Q: The site on the pG1 pseudoGTPase domain of Drosophila melanogaster Rho GTPase-activating protein 190 mixes greasy side chains with charged ones. How can an 80-residue minibinder cover the first kind while accommodating the second?

The target is: SGSDRTLNLLIVGSEHLASDLLNDIRICTGSKGEYIYENQTYYLNYRIANGDMEAFKAIDVYSSGLICVYSNQQSFETLKDNLERTLLCNLELEDKFENLPIVLVYQPQDLKENEVEYLRNEGMRLSEMLHCDFIDHTQNHQKYVYDILNIVILSLKLTEMKSYEPYPSNHTDL

The starting binder is: EQYLSEEAVRELRRFMQEKARGFSKRDRDMLNQFFDLVFDYMGGGPIPVSDMRQFVRKFAKAAKNPRFLDIFEEFIARRS

Predicted structure:
Amino acid sequence: SGSDRTLNLLIVGSEHLASDLLNDIRICTGSKGEYIYENQTYYLNYRIANGDMEAFKAIDVYSSGLICVYSNQQSFETLKDNLERTLLCNLELEDKFENLPIVLVYQPQDLKENEVEYLRNEGMRLSEMLHCDFIDHTQNHQKYVYDILNIVILSLKLTEMKSYEPYPSNHTDL
Amino acid sequence: EQYLSEEAVRELRRFMQEKARGFSKRDRDMLNQFFDLVFDYMGGGPIPVSDMRQFVRKFAKAAKNPRFLDIFEEFIARRS
């Protein structure tokens, strides 16, 4: 209908990593925070959380998606511990987490190739264990922001997916 | 294998459509819609297997048919 949709996104990670990611997103979406995907306009509201349990308590308010970022072993372990505690220990949010898009974003520091590959694989394993999505910043420098937003939107669409009857054979105007 | 090319995802589509021939029309229509959304997302580029698995999990839940995830895992197992 051309109706607009507001997405409330929570960015989780160390303050510097989350702020850098948010700045990258704002550069791509502009001051209005508008994002167009498949002929739908999305208005993006963001909040940064530093990856502790208090940050995850804001999920009900920022309920459209969770974007989690790590860059090294220490930030990965901190993020992993917080996500596992939030997802496994918070029965009040259990149904919410089943439908909440969660995207794990690996933003590597300047590490040796084998260390980058190791941490990428650790993030992919965590995403499989927690049933969330994974994006590797290193593979799509110009696209990675769009990949993050597109995967959140795709995850929402899949969650909201419903069966449609085939259009009648005389539905030729479309 | 960490990533699926567009061609591999097209092979996955064919595999899942074949395995779903006995499924309801509702499930088959939803499967077609699922892949339309996935291809729009991919835009011709590759996708991590882990992300594809999560997409299939979400789809199977929406369709209320866990066989879709089993079929996906069978496809992945055959490729390894």
């Amino acid at each position: 209908s051309g109706s607009d949709r507001t997405l409330n996104l929570l960015i989780v990670g160390s303050e510097h990593l989350a702020s850098d990611l948010l700045n990258d997103i704002r550069i791509c979406t502009g001051s209005k925070g508008e994002y167009i995907y498949e002929n739908q306009t999305y208005y993006l509201n963001y909040r940064i959380a530093n990856g502790d349990m208090e940050a995850f308590k804001a999920i009900d308010v920022y309920s459209s998606g969770l974007i989690c970022v790590y860059s090294n072993q220490q930030s990965f372990e901190t993020l992993k511990d917080n996500l596992e505690r939030t997802l496994l220990c918070n029965l009040e949010l259990e149904d919410k987490f089943e439908n909440l898009p969660i995207v794990l974003v690996y933003q590597p520091q300047d590490l040796k190739e084998n260390e980058v590959e190791y941490l990428r694989n650790e993030g992919m394993r965590l995403s499989e264990m927690l049933h969330c999505d994974f994006i590797d910043h290193t593979q799509n420098h110009q696209k990675y922001v769009y990949d993050i937003l597109n995967i959140v939107i795709l995850s929402l669409k899949l969650t909201e997916m419903k069966s449609y009857e085939p259009y009648p054979s005389n539905h030729t105007d479309l | 294998e960490q990533y699926l090319s567009e061609e591999a995802v097209r092979e996955l589509r064919r595999f899942m459509q074949e395995k779903a021939r006995g499924f309801s029309k509702r499930d088959r229509d939803m499967l077609n819609q699922f892949f339309d959304l996935v291809f729009d997302y991919m835009g011709g580029g590759p996708i991590p297997v882990s992300d594809m698995r999560q997409f299939v999990r979400k789809f199977a839940k929406a369709a209320k048919n866990p066989r879709f995830l089993d079929i996906f895992e069978e496809f992945i197992a055959r490729r390894s």

A: We can compare each binder mutant with the working design, meaning the best-ranked one so far. All structures and binding outcomes here are computed, not measured.

Q: Where does Asp29Gly fall: stronger binder, weaker binder or no change?

A: No change is predicted. On binder helix 2, aspartate only grazes target Tyr164 and glycine only grazes Tyr167, so little seems at stake. The starting design stays.

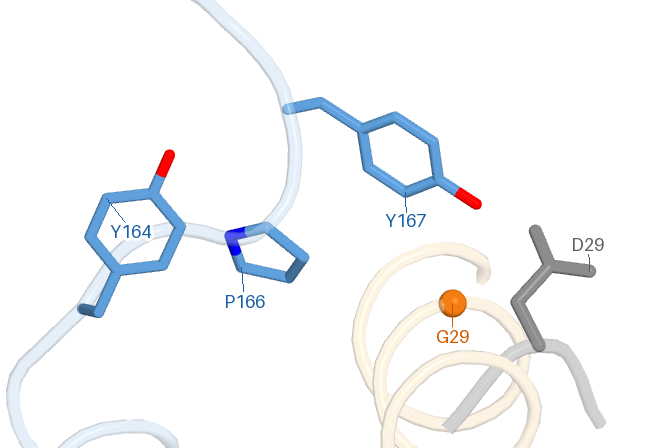
Asp29Gly, with the old side chain gray, the new one orange, and target Tyr164, Pro166 and Tyr167 blue. These views use one predicted model apiece and draw its polar contacts as dashes; the text counts only contacts that most of the models share.

Q: How does Gln2Glu+Lys58Arg alter recognition of the target?

A: Predicted recognition is unchanged. Loop position 2 has no steady contact either way. On helix 3, arginine keeps lysine's salt bridge to target Asp133 and its packing against Ser155 and Leu158, though the hydrogen bond to Ser155 goes.

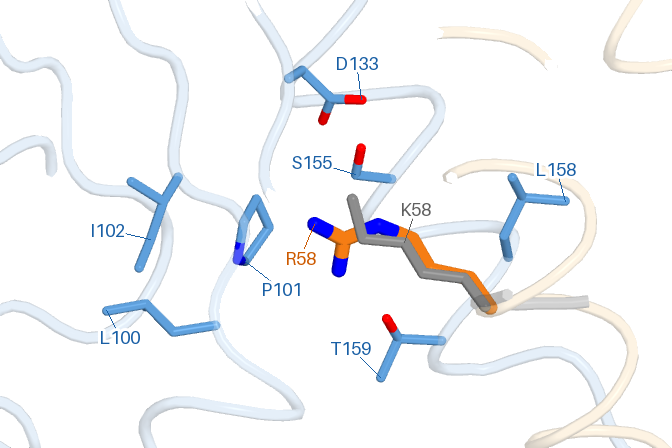
Lys58Arg with target Asp133, Ser155 and Leu158.

Q: Can Gln2Val be regarded as beneficial for engaging the target?

A: No, it is predicted to be inconsequential. Neither the polar nor the greasy side chain finds a lasting partner from this loop.

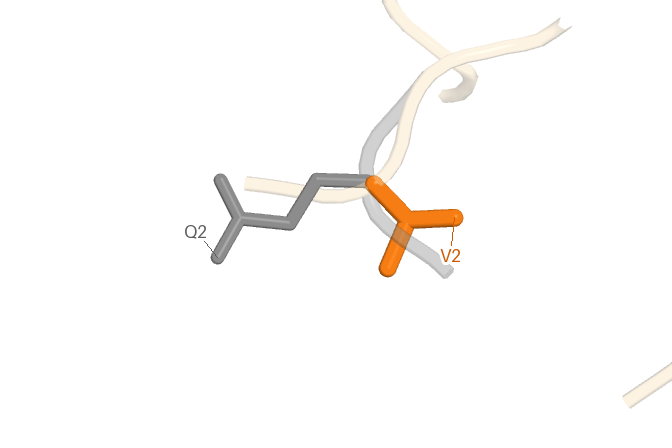
Gln2Val, with the old binder laid onto the new pose and no target residue close enough to draw.

Q: Is Tyr41Met stronger, weaker or no different?

A: A weaker binder, as modelled, so it is dropped. From helix 2, tyrosine lies against target Asn150, Ile151 and Leu154. Methionine loses Ile151, suggesting that a broad ring covers this helical patch better than a thin, flexible chain.

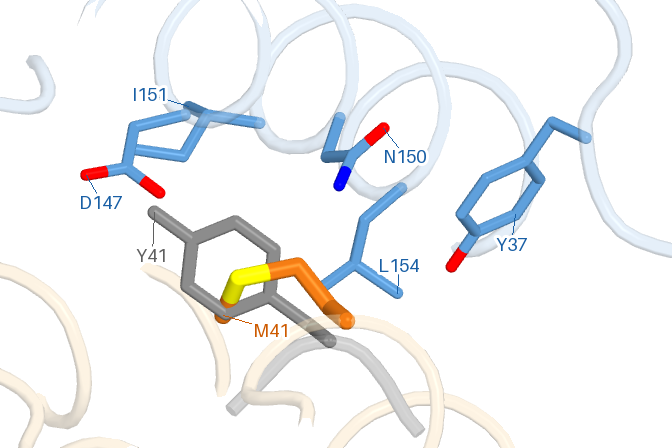
Tyr41Met with target Asn150, Ile151 and Leu154.

Q: What does Asp29Met+Tyr41Val do to recognition?

A: Predicted recognition worsens greatly. The binder cannot be placed reliably, so there are no new contacts to read. Short, branched valine probably cannot replace the ring, although the two mutations are not separated here.

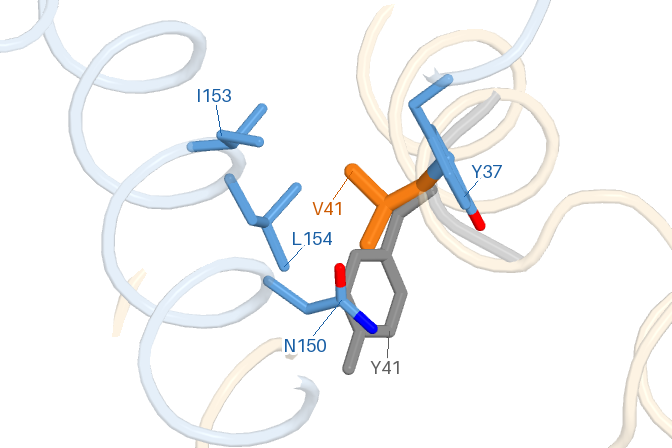
Tyr41Val, with the old binder laid onto the new pose, and target Tyr37, Asn150, Ile153 and Leu154.

Q: Does Phe55Leu benefit engagement?

A: Yes, the predicted benefit is large, and this becomes the working design. On helix 3, phenylalanine touches target Ile151, Leu154 and Leu158. Leucine keeps the target leucines, while binder Leu37 gains contact with target Leu154. The smaller side chain may let the helices settle together more comfortably.

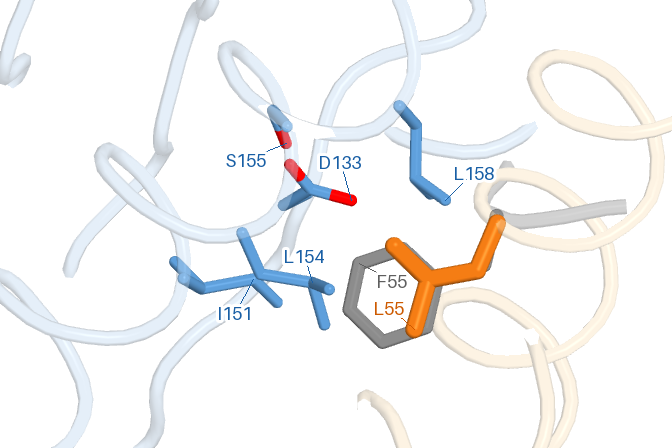
Phe55Leu with target Ile151, Leu154 and Leu158.

Q: Which bin takes Asp51Arg+Gln54Arg: stronger, weaker or unchanged?

A: Stronger in the prediction, and both are carried forward. Binder Asp51 sits near the like charge of target Asp133, whereas both new helix 3 arginines form salt bridges with it. Position 51 keeps its hydrogen bond to the backbone of target Phe134. The pose shifts and contacts with target Glu128 go, but turning repulsion into attraction plausibly outweighs that.

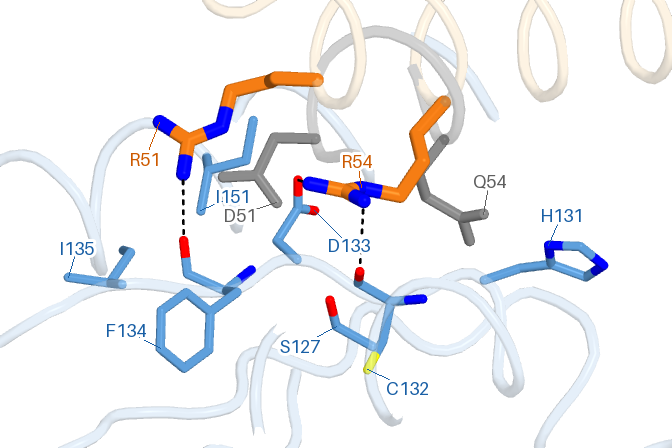
Asp51Arg+Gln54Arg with target His131, Cys132, Asp133 and Phe134.

Q: How does recognition respond to Gln33Glu+Arg57Tyr?

A: It is predicted to worsen sharply. Glancing contacts become packing, with target Met161 for position 33 and His131 for position 57. However, binder Tyr41 leaves target Asn150, Ile151 and Leu154 for target Tyr37 and Tyr42. That displacement may be the cost, though neither mutation can be singled out.

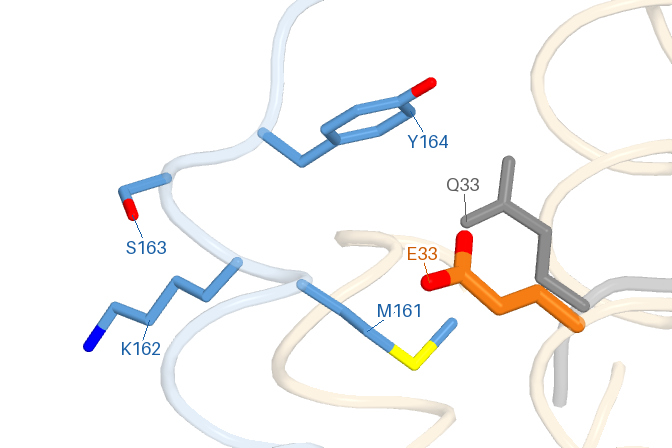
Gln33Glu with target Met161, Lys162, Ser163 and Tyr164.

Q: Is Arg26Asn helpful for engagement?

A: No, its computed effect is negligible. On helix 2, asparagine still rests against target Ser163, adding a hydrogen bond to its backbone and contact with Glu165. Such bonds may merely replace bonds to water.

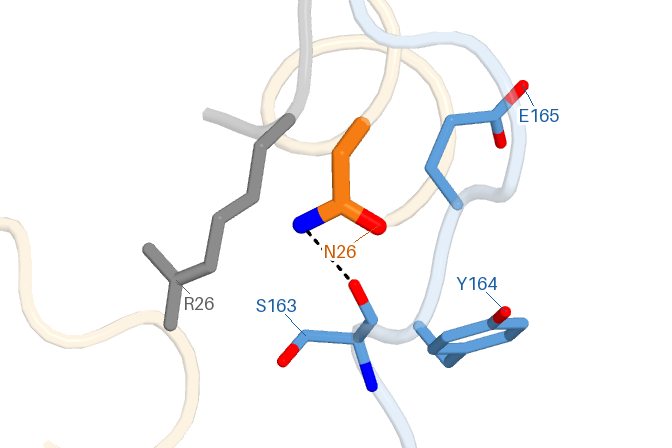
Arg26Asn with target Ser163, Tyr164 and Glu165.

Q: Does Arg26Glu+Leu37Ile give a stronger, weaker or equivalent binder?

A: A weaker one is expected. Glutamate stays on target Ser163 and hydrogen-bonds to it, while isoleucine extends from target Lys157 to Leu158 and Met161. Meanwhile, binder Arg54 loses its bridge to target Asp133. Either the charge reversal or isoleucine's branching near the helix backbone could be responsible.

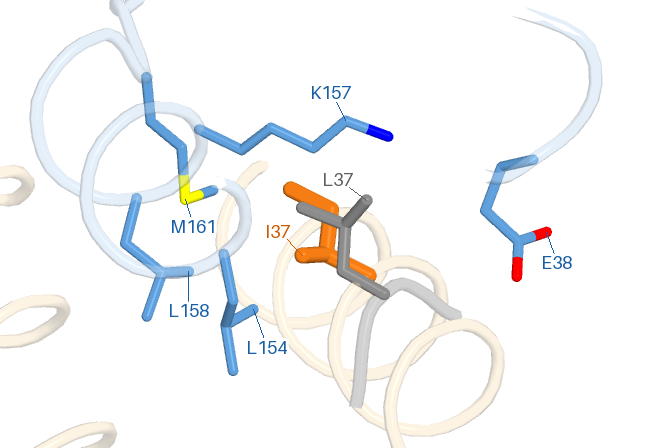
Leu37Ile with target Lys157, Leu158 and Met161.

Q: How does Arg51Ile affect recognition?

A: Modelled recognition becomes far worse. Isoleucine only brushes target Asp133 and Ile151, and its hydrocarbon side chain can supply neither the salt bridge to Asp133 nor the hydrogen bond to Phe134. This single mutation suggests that arginine's reach and polar tip matter.

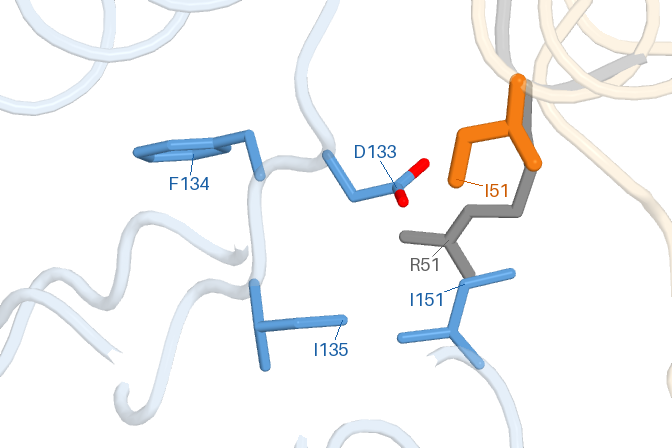
Arg51Ile with target Asp133, Phe134, Ile135 and Ile151.

Q: Can Asp29Gln+Lys61Arg be called beneficial?

A: No, the pair is inconsequential in the prediction. Position 29, previously without a steady partner, hydrogen-bonds to target Ser169 and Asp173, near a chain end that may be too mobile to help. On helix 3, arginine simply inherits lysine's salt bridge to target Glu98.

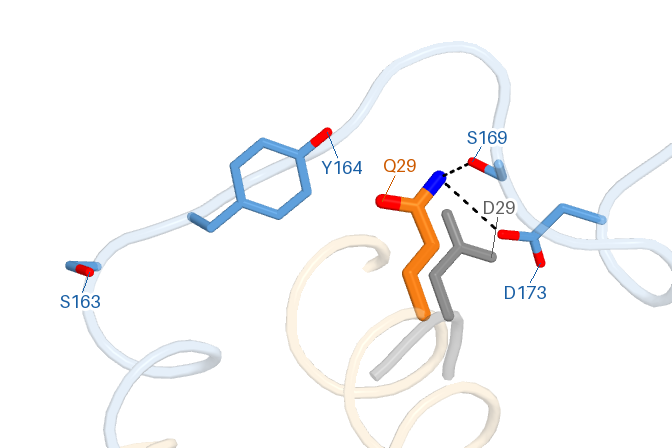
Asp29Gln with target Ser169 and Asp173.

Q: How would you sort Tyr41Lys+Leu55Tyr: stronger, weaker or unchanged?

A: Far weaker, by prediction. Lysine keeps target Leu154 but leaves Ile151, reaching target Tyr37, Ile153 and Lys157. Tyrosine at 55 still meets target Leu154 and Leu158, yet binder Arg51 and Lys58 lose packing. Removing one ring and crowding in another could both contribute.

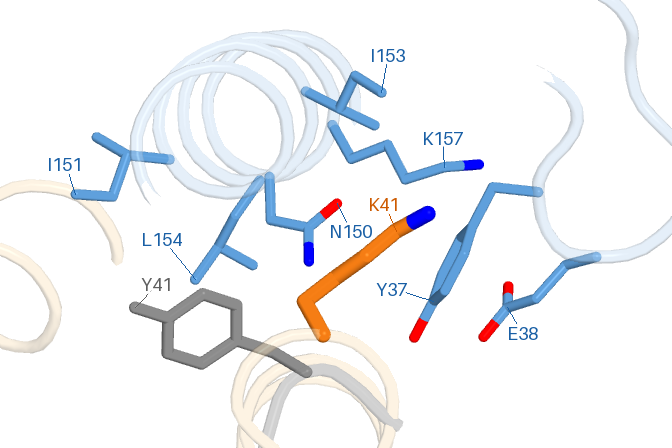
Tyr41Lys with target Tyr37, Ile151, Ile153, Leu154 and Lys157.

Q: What happens to recognition with Asn32Asp+Asp40Gly?

A: It stays about the same in the model. Both lie on helix 2, where position 32 has no stable contact before or after. Glycine removes an acid beside target Glu38 but also most of the packing there, so those effects may cancel.

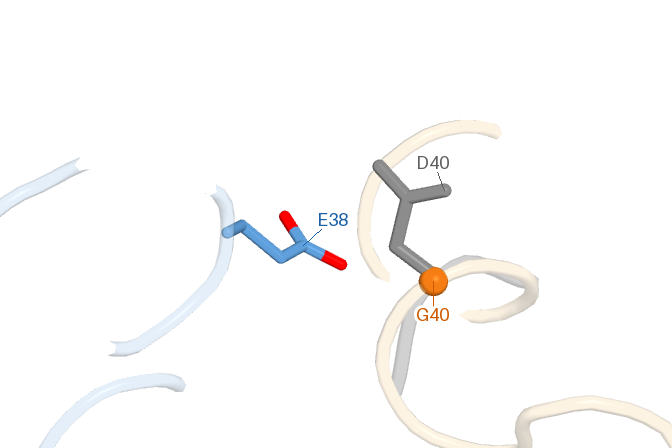
Asp40Gly with target Glu38.

Q: Is Asp40Pro+Arg54Gln good for engagement?

A: Yes, it is predicted to be beneficial, and both enter the working design. Proline packs against target Glu38 without aspartate's like charge. The restored glutamine gives up the bridge to target Asp133 but still touches His131 and hydrogen-bonds to the Cys132 backbone, while binder Lys58 gains a bridge to that aspartate. Either mutation, or both, may account for the gain.

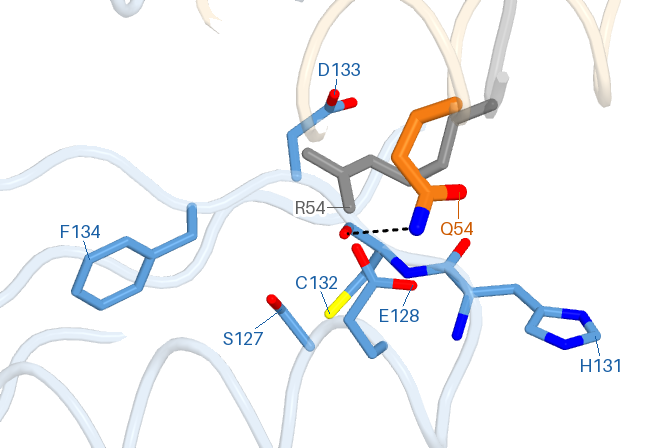
Arg54Gln with target His131, Cys132 and Asp133.

Q: Stronger, weaker or no change for Gln33Asn+Arg57Tyr?

A: No change is expected. Position 33 stays against target Met161, and 57 against target His131. Tolerance of tyrosine here points toward Gln33Glu in the earlier pairing, although the working design has since changed.

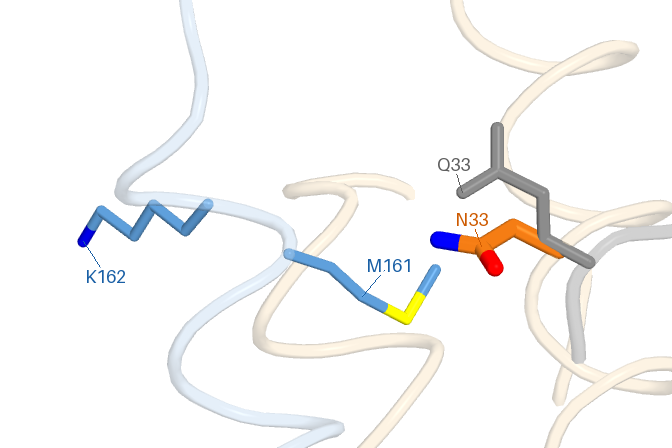
Gln33Asn with target Met161 and Lys162.

Q: How does Tyr3Thr alter recognition?

A: Computed recognition is unchanged. Neither residue holds a contact from this binder loop, so the ring appears dispensable.

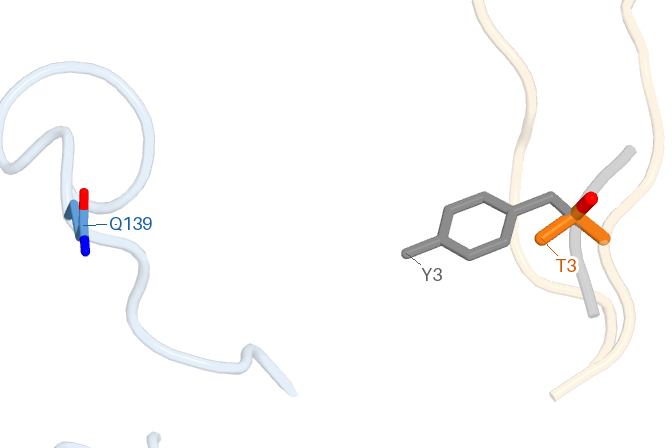
Tyr3Thr with target Gln139.

Q: Does Lys61Arg alone aid engagement?

A: No, it makes no appreciable predicted difference. Arginine loses lysine's hydrogen bond to the backbone of target Glu98 but retains the packing and salt bridge. Either positive side chain seems to serve.

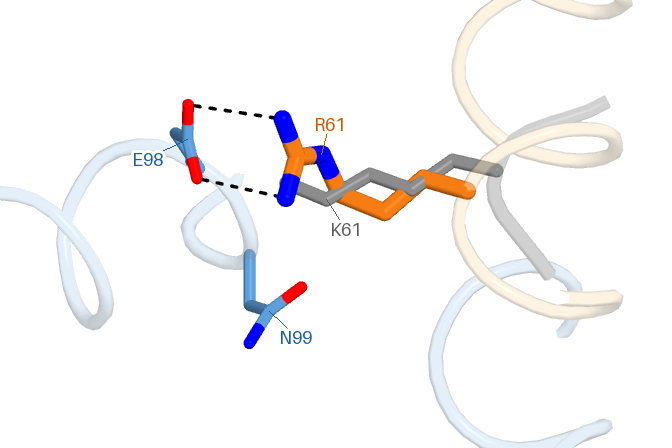
Lys61Arg with target Glu98 and Asn99.

Q: Where does Pro40Glu+Ala62Glu belong: stronger, weaker or unchanged?

A: Unchanged, as modelled, so it is not kept. Position 40 again puts an acid beside target Glu38, and position 62 goes from skimming target Leu158 to resting on Thr159. Binder Arg51 also loses its bridge to target Asp133. The contacts do not explain why this costs so little.

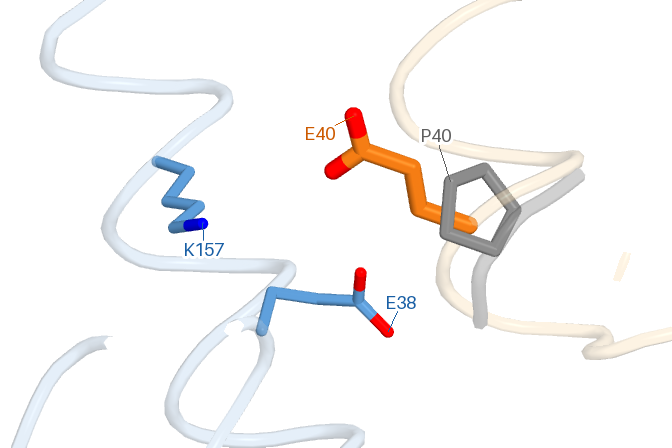
Pro40Glu with target Glu38 and Lys157.

Q: Which design ranks best overall?

A: The one carrying Asp40Pro+Asp51Arg+Phe55Leu. It is predicted to bind far better than the start, with a confidently modelled interface.

Its sequence is: EQYLSEEAVRELRRFMQEKARGFSKRDRDMLNQFFDLVFPYMGGGPIPVSRMRQLVRKFAKAAKNPRFLDIFEEFIARRS

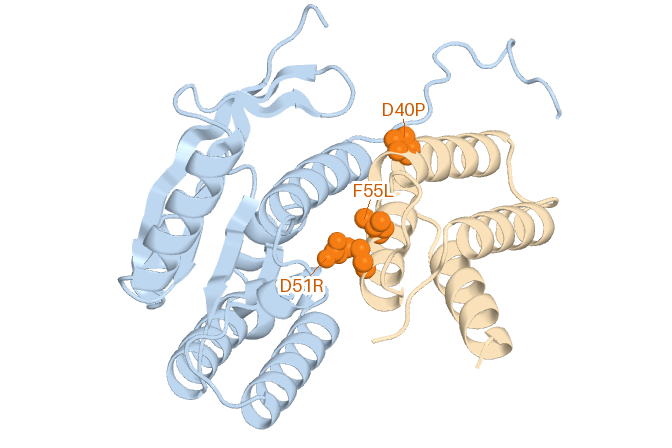
The whole final complex, with the target pale blue, the binder pale orange and the side chains that differ from the start as orange spheres.

Q: What does this target want from a binder?

A: The predictions favor a closely fitted hydrophobic core: a tyrosine ring at binder position 41 across target Asn150, Ile151 and Leu154, and leucine rather than an aromatic residue at 55, against target Leu154 and Leu158. Binder Met30, Phe34, Leu37 and Phe59 extend that surface over target Lys157, Leu158 and Met161, though their individual contributions are not isolated.

Around the core, they favor arginine at binder position 51, reaching target Asp133 and the Phe134 backbone. Lysine or arginine serves at 58 and 61, facing target Asp133 and Glu98 respectively. Proline at 40 and glutamine at 54 are favored as a pair.

They argue against replacing binder Tyr41, displacing it from its patch, or putting a short greasy residue at 51. Binder Glu33, Glu26 and Ile37 deserve caution, having appeared only in pairs with weaker predicted binding. Changes at binder positions 2 and 3, and extra contacts with the target's tail, bring little predicted return.